Side-chain swaps in a nanobody against barstar

The nanobody covers a largely helical surface of a barstar domain-containing protein from Azonexus hydrophilus, where acidic side chains border a hydrophobic patch. Every structure and outcome here is a computed prediction, and none comes from an assay.

Target: MADITVDVKKCQKTTDLLHHLGEALNFPDWYGANFDALFDCLCEASEPSCILLSGLANFATRQPQDFAILLEVLHAACAARAEAEAPLTILIDTPAANVAPWPDA

Starting nanobody: EVKLVESGGGLVQPGGSLRLSCAASGSRNSLLIMGWYRQTPGKQRDLVADIRYLGSASYGDSVKGRFTISRDNTKNTVYLQMNSLKPEDTAVYYCYGKRVASVEYWGQGTQVTVSS

Computed backbone of the complex, before any changes:
Amino acid sequence: MADITVDVKKCQKTTDLLHHLGEALNFPDWYGANFDALFDCLCEASEPSCILLSGLANFATRQPQDFAILLEVLHAACAARAEAEAPLTILIDTPAANVAPWPDA
Amino acid sequence: EVKLVESGGGLVQPGGSLRLSCAASGSRNSLLIMGWYRQTPGKQRDLVADIRYLGSASYGDSVKGRFTISRDNTKNTVYLQMNSLKPEDTAVYYCYGKRVASVEYWGQGTQVTVSS
Repeated sequence: MADITVDVKKCQKTTDLLHHLGEALNFPDWYGANFDALFDCLCEASEPSCILLSGLANFATRQPQDFAILLEVLHAACAARAEAEAPLTILIDTPAANVAPWPDA
Repeated sequence: EVKLVESGGGLVQPGGSLRLSCAASGSRNSLLIMGWYRQTPGKQRDLVADIRYLGSASYGDSVKGRFTISRDNTKNTVYLQMNSLKPEDTAVYYCYGKRVASVEYWGQGTQVTVSS
């Protein structure tokens, strides 16, 4: 089902989450653990990826505004790579208020 | 580096319609937010409409119901359909774009004139 699972249950601050994603997904050394860099790295990756992000509930509760930004970035990166040779699929296991069903219905 | 290029402005009679287009070109030209501001001489730029990558749109109060913003992400292009135009809509319309958090881009502007 997923090519990789990234467990983020211990990531409560935005910088912790962004650093963990960069490490787990082997982002290049220029990745600065910010949302712009996250979007760039996700859009530019060439590897086939079905990624499960597990344990986002704590982050969503503690950082609701940044959680909304994160979801938009992930969804936009998947959309940007939909026609690429290596499409990106990201699954999450955390329901959140006002979040559309993932990926789409 | 992203460049925003507007087109579609011009002169139109009150009650008429125009469609503005703005294409983002360059590397990393996928912008999370694209939209339009407008400016009359001596005043600040005002939000006309913006639209997020996934389609959620916002409108300024004076254009709600008359203007529709849309985007084509495969072309990195945003459109503004302007209906029921009024002389008050006369302005320079600037394309606007923003990456996720920080970097903003502006077009050079296109004149829209609604002549009564």

Residues are numbered sequentially along each chain, not by an antibody scheme. Swaps are always in the nanobody, and each mutant is built from and compared with the template, the best design so far.

Mutant 1. Tyr53→Lys in CDR2 accompanies Val100→Tyr and Ala101→Tyr in CDR3. Tyr53 rests on the target's Ala76, Val100 lies against its Phe35, Phe39 and Val73, and both CDR3 residues hydrogen-bond through their backbones to its Asp36. The mutant underperforms badly in silico. It has no reliable placement on the target. Adjacent tyrosines may crowd the hydrophobic patch, though any of the swaps could be responsible.

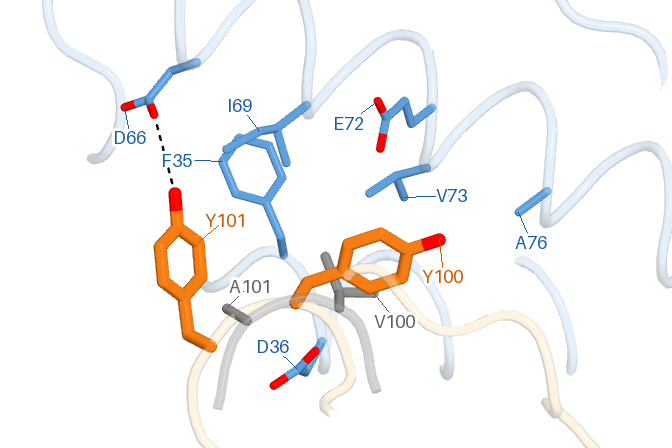
Val100→Tyr and Ala101→Tyr near the target's Phe35, Asp36, Ile69 and Val73, with old side chains gray, new ones orange and target residues blue. In every panel, a dashed line is a polar contact in that particular model; the text follows the consensus of the predictions, so the two can differ.

Mutant 2. Leu54→Phe changes a CDR2 residue that leans on the target's His75. This swap alone is expected to hurt greatly. The binding mode becomes uncertain, perhaps because a rigid ring cannot fit where the smaller, branched leucine does.

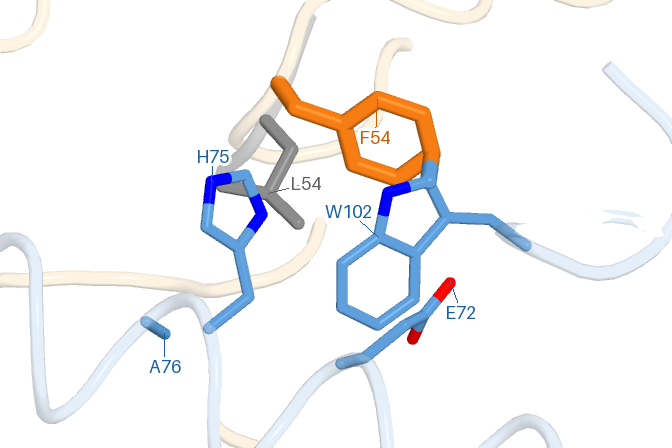
Leu54→Phe beside the target's Glu72, His75 and Ala76.

Mutant 3. Arg28→Asn and Leu32→Gly both fall in CDR1. Arg28 forms salt bridges with the target's Asp40 and Glu44, while Leu32 touches its Glu72. In silico, the pair underperforms by a wide margin. No dependable complex emerges, plausibly because a complementary charge and a nonpolar side chain disappear together.

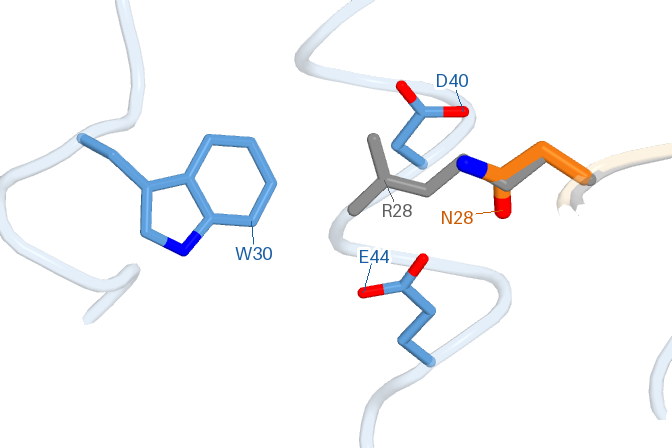
Arg28→Asn, overlaid on the template's pose, with the target's Trp30, Asp40 and Glu44.

Mutant 4. Ser30→Ile replaces a CDR1 residue that only grazes the target's Phe39. The mutant outperforms the template in silico and takes its place. Ile30 settles against the target's Phe39 and Ala80, probably covering nonpolar surface that serine leaves open. Leu32 also reaches the target's Val73, Tyr53 meets its His75, and the Leu54 backbone bonds to its Glu72, although Arg99 loses a hydrogen bond to the target's Asp36 backbone.

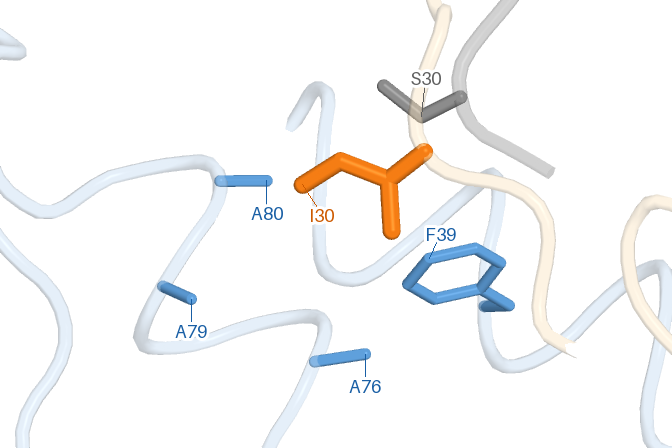
Ser30→Ile among the target's Phe39, Ala76, Ala79 and Ala80.

Mutant 5. Arg28→Tyr, Leu32→Met and Ser102→Thr are combined. Arg28 pairs with the target's Asp40 and Glu44, Leu32 contacts its Phe39, Glu72 and Val73, and Ser102 in CDR3 hydrogen-bonds to its Asp36. Together the swaps are expected to hurt. Tyr28 offers a hydrogen bond to Glu44 but no salt bridge, Met32 trades Val73 for the target's Ala76, and Thr102 keeps serine's bonds. The Leu54 backbone bond also goes. The missing charge is a plausible cause, though it is not isolated.

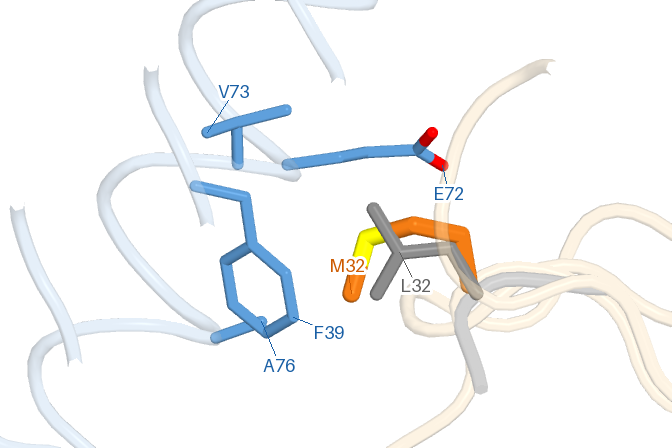
Leu32→Met with the target's Phe39, Glu72, Val73 and Ala76.

Mutant 6. Leu32→Ala shortens the side chain lying on the target's Phe39, Glu72 and Val73, and Ala101→Pro alters a residue whose backbone bonds to its Asp36. The result is severe underperformance in silico. The pose is unresolved, but alanine could leave a gap, and proline has no backbone NH to donate.

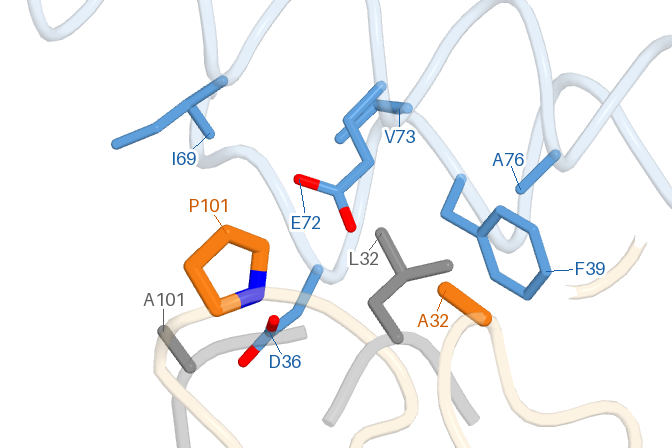
Leu32→Ala and Ala101→Pro near the target's Asp36, Phe39, Glu72 and Val73.

Mutant 7. Arg28→Lys, Leu54→Ser and Arg99→Lys come together. Both arginines pair with the target's Asp40, with Arg28 also reaching its Glu44 and Arg99 lying along its Phe39. Leu54 touches the target's Glu72 and His75. This combination is expected to hurt substantially, and it yields no trustworthy pose. Since charge is conserved, the loss of leucine's nonpolar bulk or of arginine's flat, multiply bonding tip may be the cause.

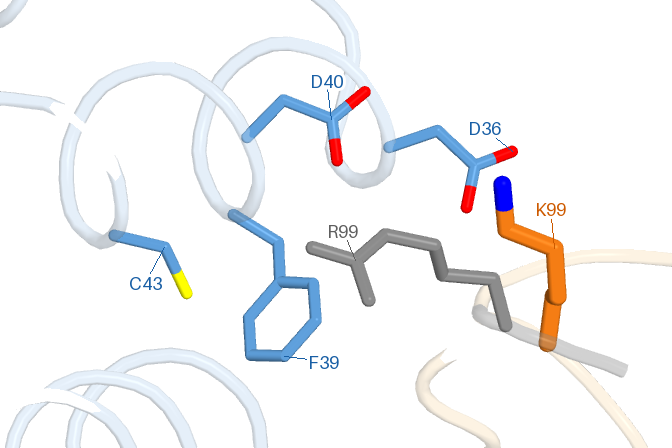
Arg99→Lys beside the target's Asp36, Phe39, Asp40 and Cys43.

Mutant 8. Arg28→Gly, Ile30→Gln and Leu32→Asn rework CDR1. The old residues supply salt bridges to the target's Asp40 and Glu44 and cover its Phe39, Glu72, Val73 and Ala80. The mutant heavily underperforms in silico. Its position cannot be established, but polar amides probably suit the hydrophobic patch poorly, and glycine supplies no charge.

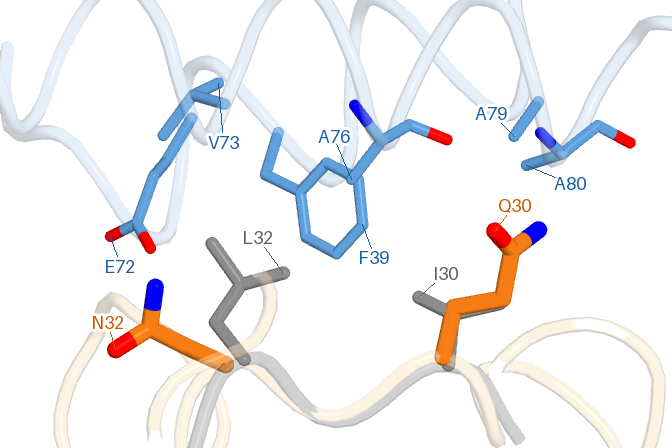
Ile30→Gln and Leu32→Asn, overlaid on the template's pose, with the target's Phe39, Glu72, Val73 and Ala80.

Mutant 9. Val100→Lys and Ala101→Glu put charges into CDR3. Val100 nestles among the target's Phe35, Asp36, Phe39 and Val73, and both old residues make backbone bonds to that Asp36. The swaps are expected to hurt. Lys100 forms a salt bridge with the target's Asp40, which Arg28 gives up, but leaves the hydrophobic patch. Glu101 lies against the like-charged Asp36, and both backbone bonds vanish. The new ion pair apparently cannot repay these losses.

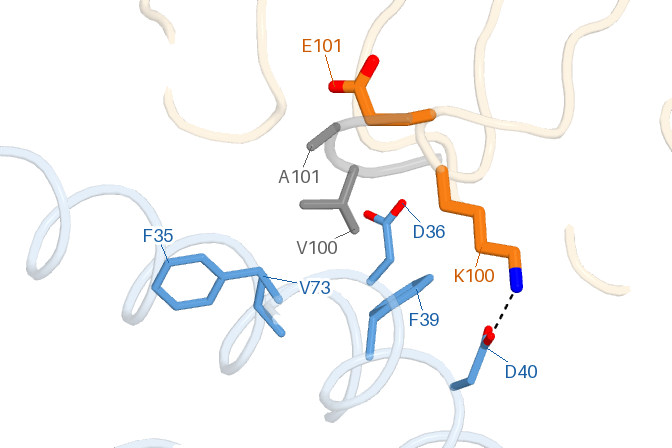
Val100→Lys and Ala101→Glu with the target's Phe35, Asp36, Phe39, Asp40 and Val73.

Mutant 10. Leu32→Ser, Tyr53→Ile and Ser102→Asn span all three CDRs. Leu32 meets the target's Phe39, Glu72 and Val73, Tyr53 covers its His75 and Ala76, and Ser102 bonds to its Asp36. In silico, the mutant underperforms drastically. No convincing arrangement is found; reduced nonpolar coverage at positions 32 and 53 is one possible explanation.

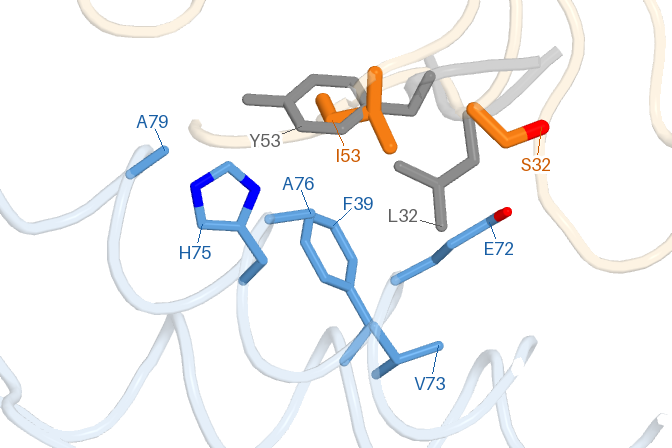
Tyr53→Ile and Leu32→Ser near the target's Phe39, Val73, His75 and Ala76.

Mutant 11. Ile30→Leu, Arg99→His and Val100→Arg change residues that all touch the target's Phe39. Ile30 also reaches the target's Ala80, Arg99 pairs with its Asp40, and Val100 contacts its Phe35, Asp36 and Val73. These swaps are expected to hurt a great deal. With the pose uncertain, one can only infer that mostly neutral histidine weakens the ion pair, or that arginine misfits valine's nonpolar site.

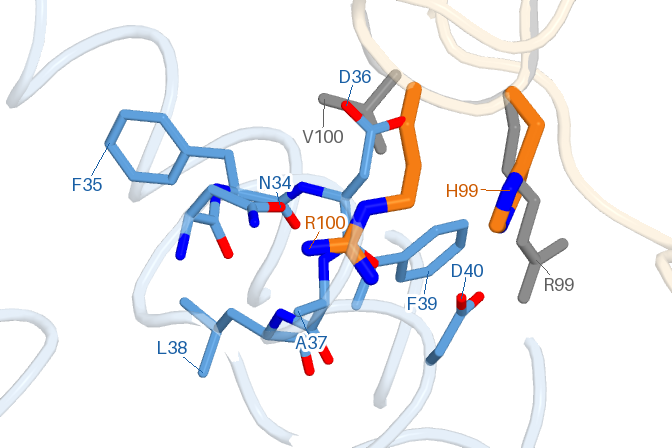
Val100→Arg and Arg99→His, overlaid on the template's pose, with the target's Phe35, Asp36, Phe39 and Asp40.

Mutant 12. Arg28→Lys now appears alone, at the salt bridges to the target's Asp40 and Glu44. It performs about level with the template in silico, and the template stays. Lys28 keeps both pairings, while Ser102 loses a hydrogen bond to the target's Asp36 and the nanobody's Val103 gains contact there. Either positive residue seems adequate at position 28, which points to the other swaps as the trouble in mutant 7.

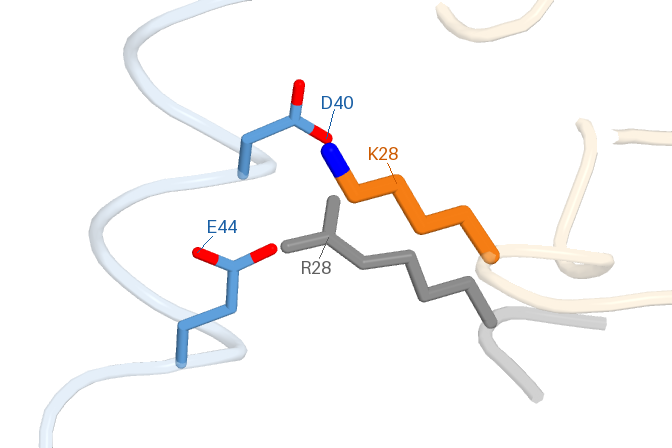
Arg28→Lys facing the target's Asp40 and Glu44.

Mutant 13. Leu32→Phe enlarges the side chain against the target's Phe39, Glu72 and Val73. The mutant underperforms in silico. Phe32 keeps those contacts and adds the target's Ala76, yet Ile30 leaves the target's Ala80, Arg99 leaves its Phe39, and Leu54 loses the backbone bond to its Glu72. The ring seems to gain surface by displacing its neighbours.

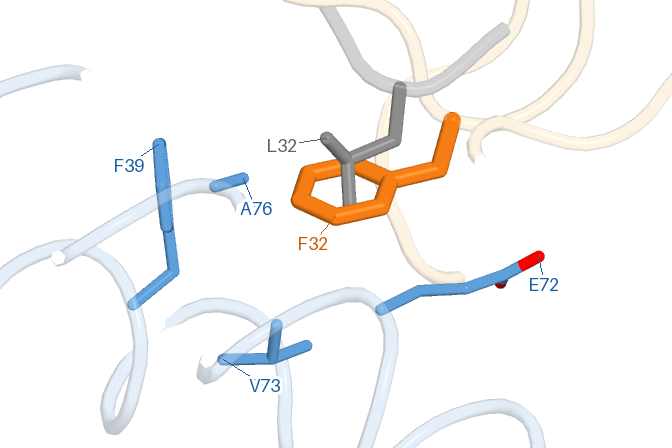
Leu32→Phe among the target's Phe39, Glu72, Val73 and Ala76.

Mutant 14. Val100→Ile adds one carbon to the residue set among the target's Phe35, Asp36, Phe39 and Val73. The swap is expected to hurt severely. The model no longer settles on a binding mode, so contacts cannot explain the drop. A tight space would fit both this result and the setbacks of mutants with other large residues here.

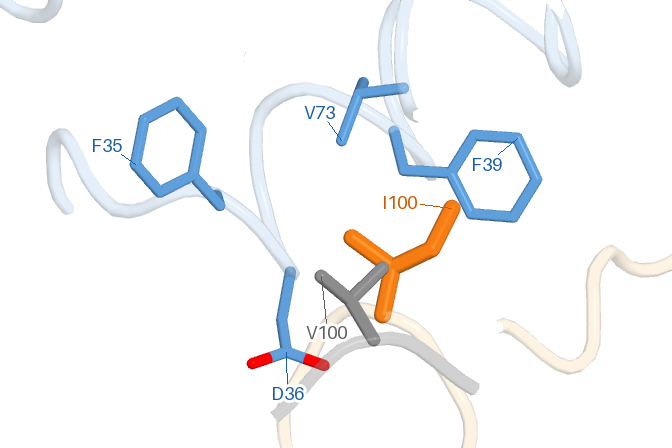
Val100→Ile, overlaid on the template's pose, with the target's Phe35, Asp36, Phe39 and Val73.

Mutant 15. Ala101→Tyr is made alone, where alanine's only contact is its backbone bond to the target's Asp36. In silico, this mutant underperforms the template. Tyr101 keeps the bond and reaches the target's Phe35 and Ile69. However, Leu32 loses the target's Val73, Tyr53 its His75, and Leu54 the bond to its Glu72, suggesting that the nanobody shifts to accommodate the ring.

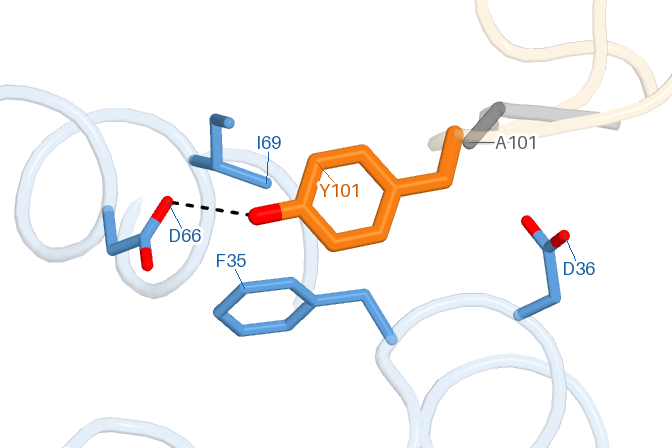
Ala101→Tyr near the target's Phe35, Asp36, Asp66 and Ile69.

Mutant 16. Tyr53→Trp is paired with Ala101→Phe. Tyr53 lies over the target's His75 and Ala76, and the Ala101 backbone bonds to its Asp36. The pair is expected to help, and both swaps enter the template. Trp53 extends to the target's Ala79, hydrogen-bonds to its His75 and makes a backbone bond to its Glu72. Phe101 meets the target's Phe35 and Ile69 while keeping the Asp36 bond. Broader nonpolar coverage may outweigh the loss of Arg52's salt bridge to Glu72 and of Val100's backbone bond and Val73 contact. Neither swap can claim the credit alone, especially as Tyr101 makes the same contacts without benefit.

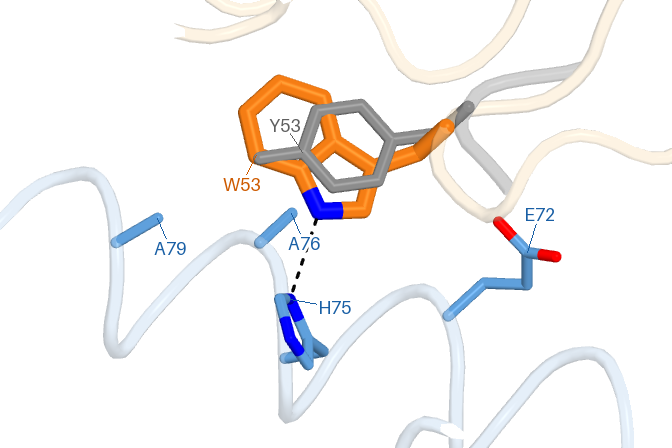
Tyr53→Trp along the target's Glu72, His75, Ala76 and Ala79.

Mutant 17. Ile33→Val in CDR1, Ser58→Tyr in CDR2 and Lys98→Arg in CDR3 replace residues with no steady hold on the target. The mutant outperforms in silico and becomes the template. Val33 meets Trp102 in the target's C-terminal loop, and Arg98 just brushes it. Tyr58 hydrogen-bonds to that tryptophan's backbone and rests against the target's Asp104. Leu32 and Arg52 also contact Trp102, and Arg52 bonds to the target's Pro103 backbone, though Trp53 loses its hydrogen bond to His75. Recruiting the loop probably explains the gain, which belongs to the swaps jointly.

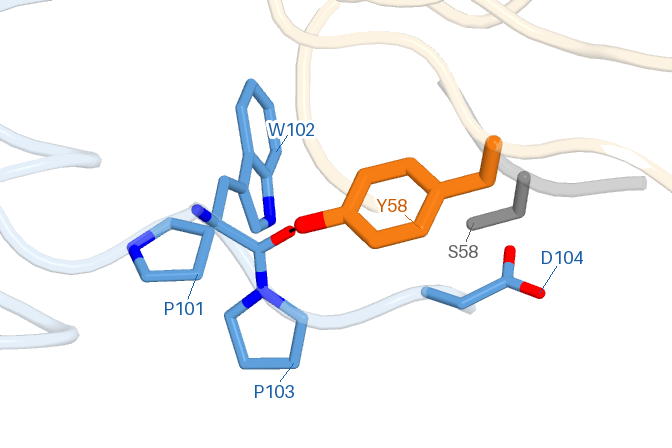
Ser58→Tyr beside the target's Pro101, Trp102, Pro103 and Asp104.

Mutant 17 is the best design overall. Carrying Ser30→Ile, Ile33→Val, Tyr53→Trp, Ser58→Tyr, Lys98→Arg and Ala101→Phe, it far outperforms the starting nanobody in silico and has a confidently predicted interface.

Final nanobody: EVKLVESGGGLVQPGGSLRLSCAASGSRNILLVMGWYRQTPGKQRDLVADIRWLGSAYYGDSVKGRFTISRDNTKNTVYLQMNSLKPEDTAVYYCYGRRVFSVEYWGQGTQVTVSS

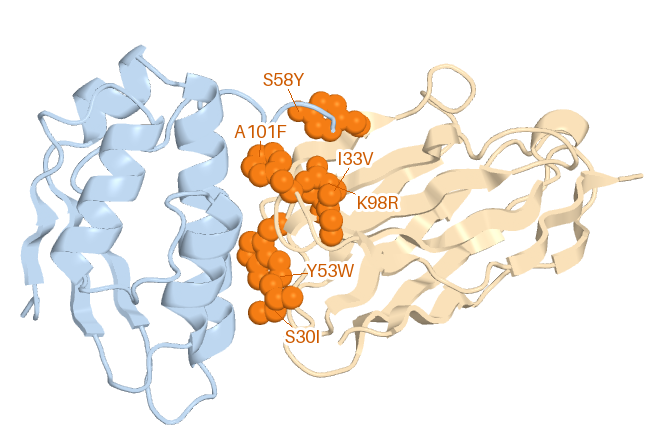
The final complex, with the target pale blue, the nanobody pale orange and side chains that differ from the start as orange spheres.

The predictions favor closely fitted nonpolar side chains over the target's Phe35, Phe39, Val73 and Ala80, supplied by the nanobody's Ile30, Leu32 and Val100. Around that core, they favor leucine at 54 against the target's His75 and, as a pair, Trp53 along the same helix and Phe101 by the target's Ile69.

At the acidic edge, the preferred designs keep Arg99 and a positive residue at 28 facing the target's Asp40, with hydrogen bonds from positions 101 and 102 to its Asp36. Valine at 33 and tyrosine at 58, introduced with Arg98, extend the interface around the target's Trp102. The nanobody's Asp50 remains near the target's Asp104, a possible repulsion that no mutant tests.

The predictions argue against extra bulk at 32, 54 and 100, and against tyrosine at 101. Combinations that shrink the core residues, make them polar or charged, or remove the charge at 28 also fare poorly.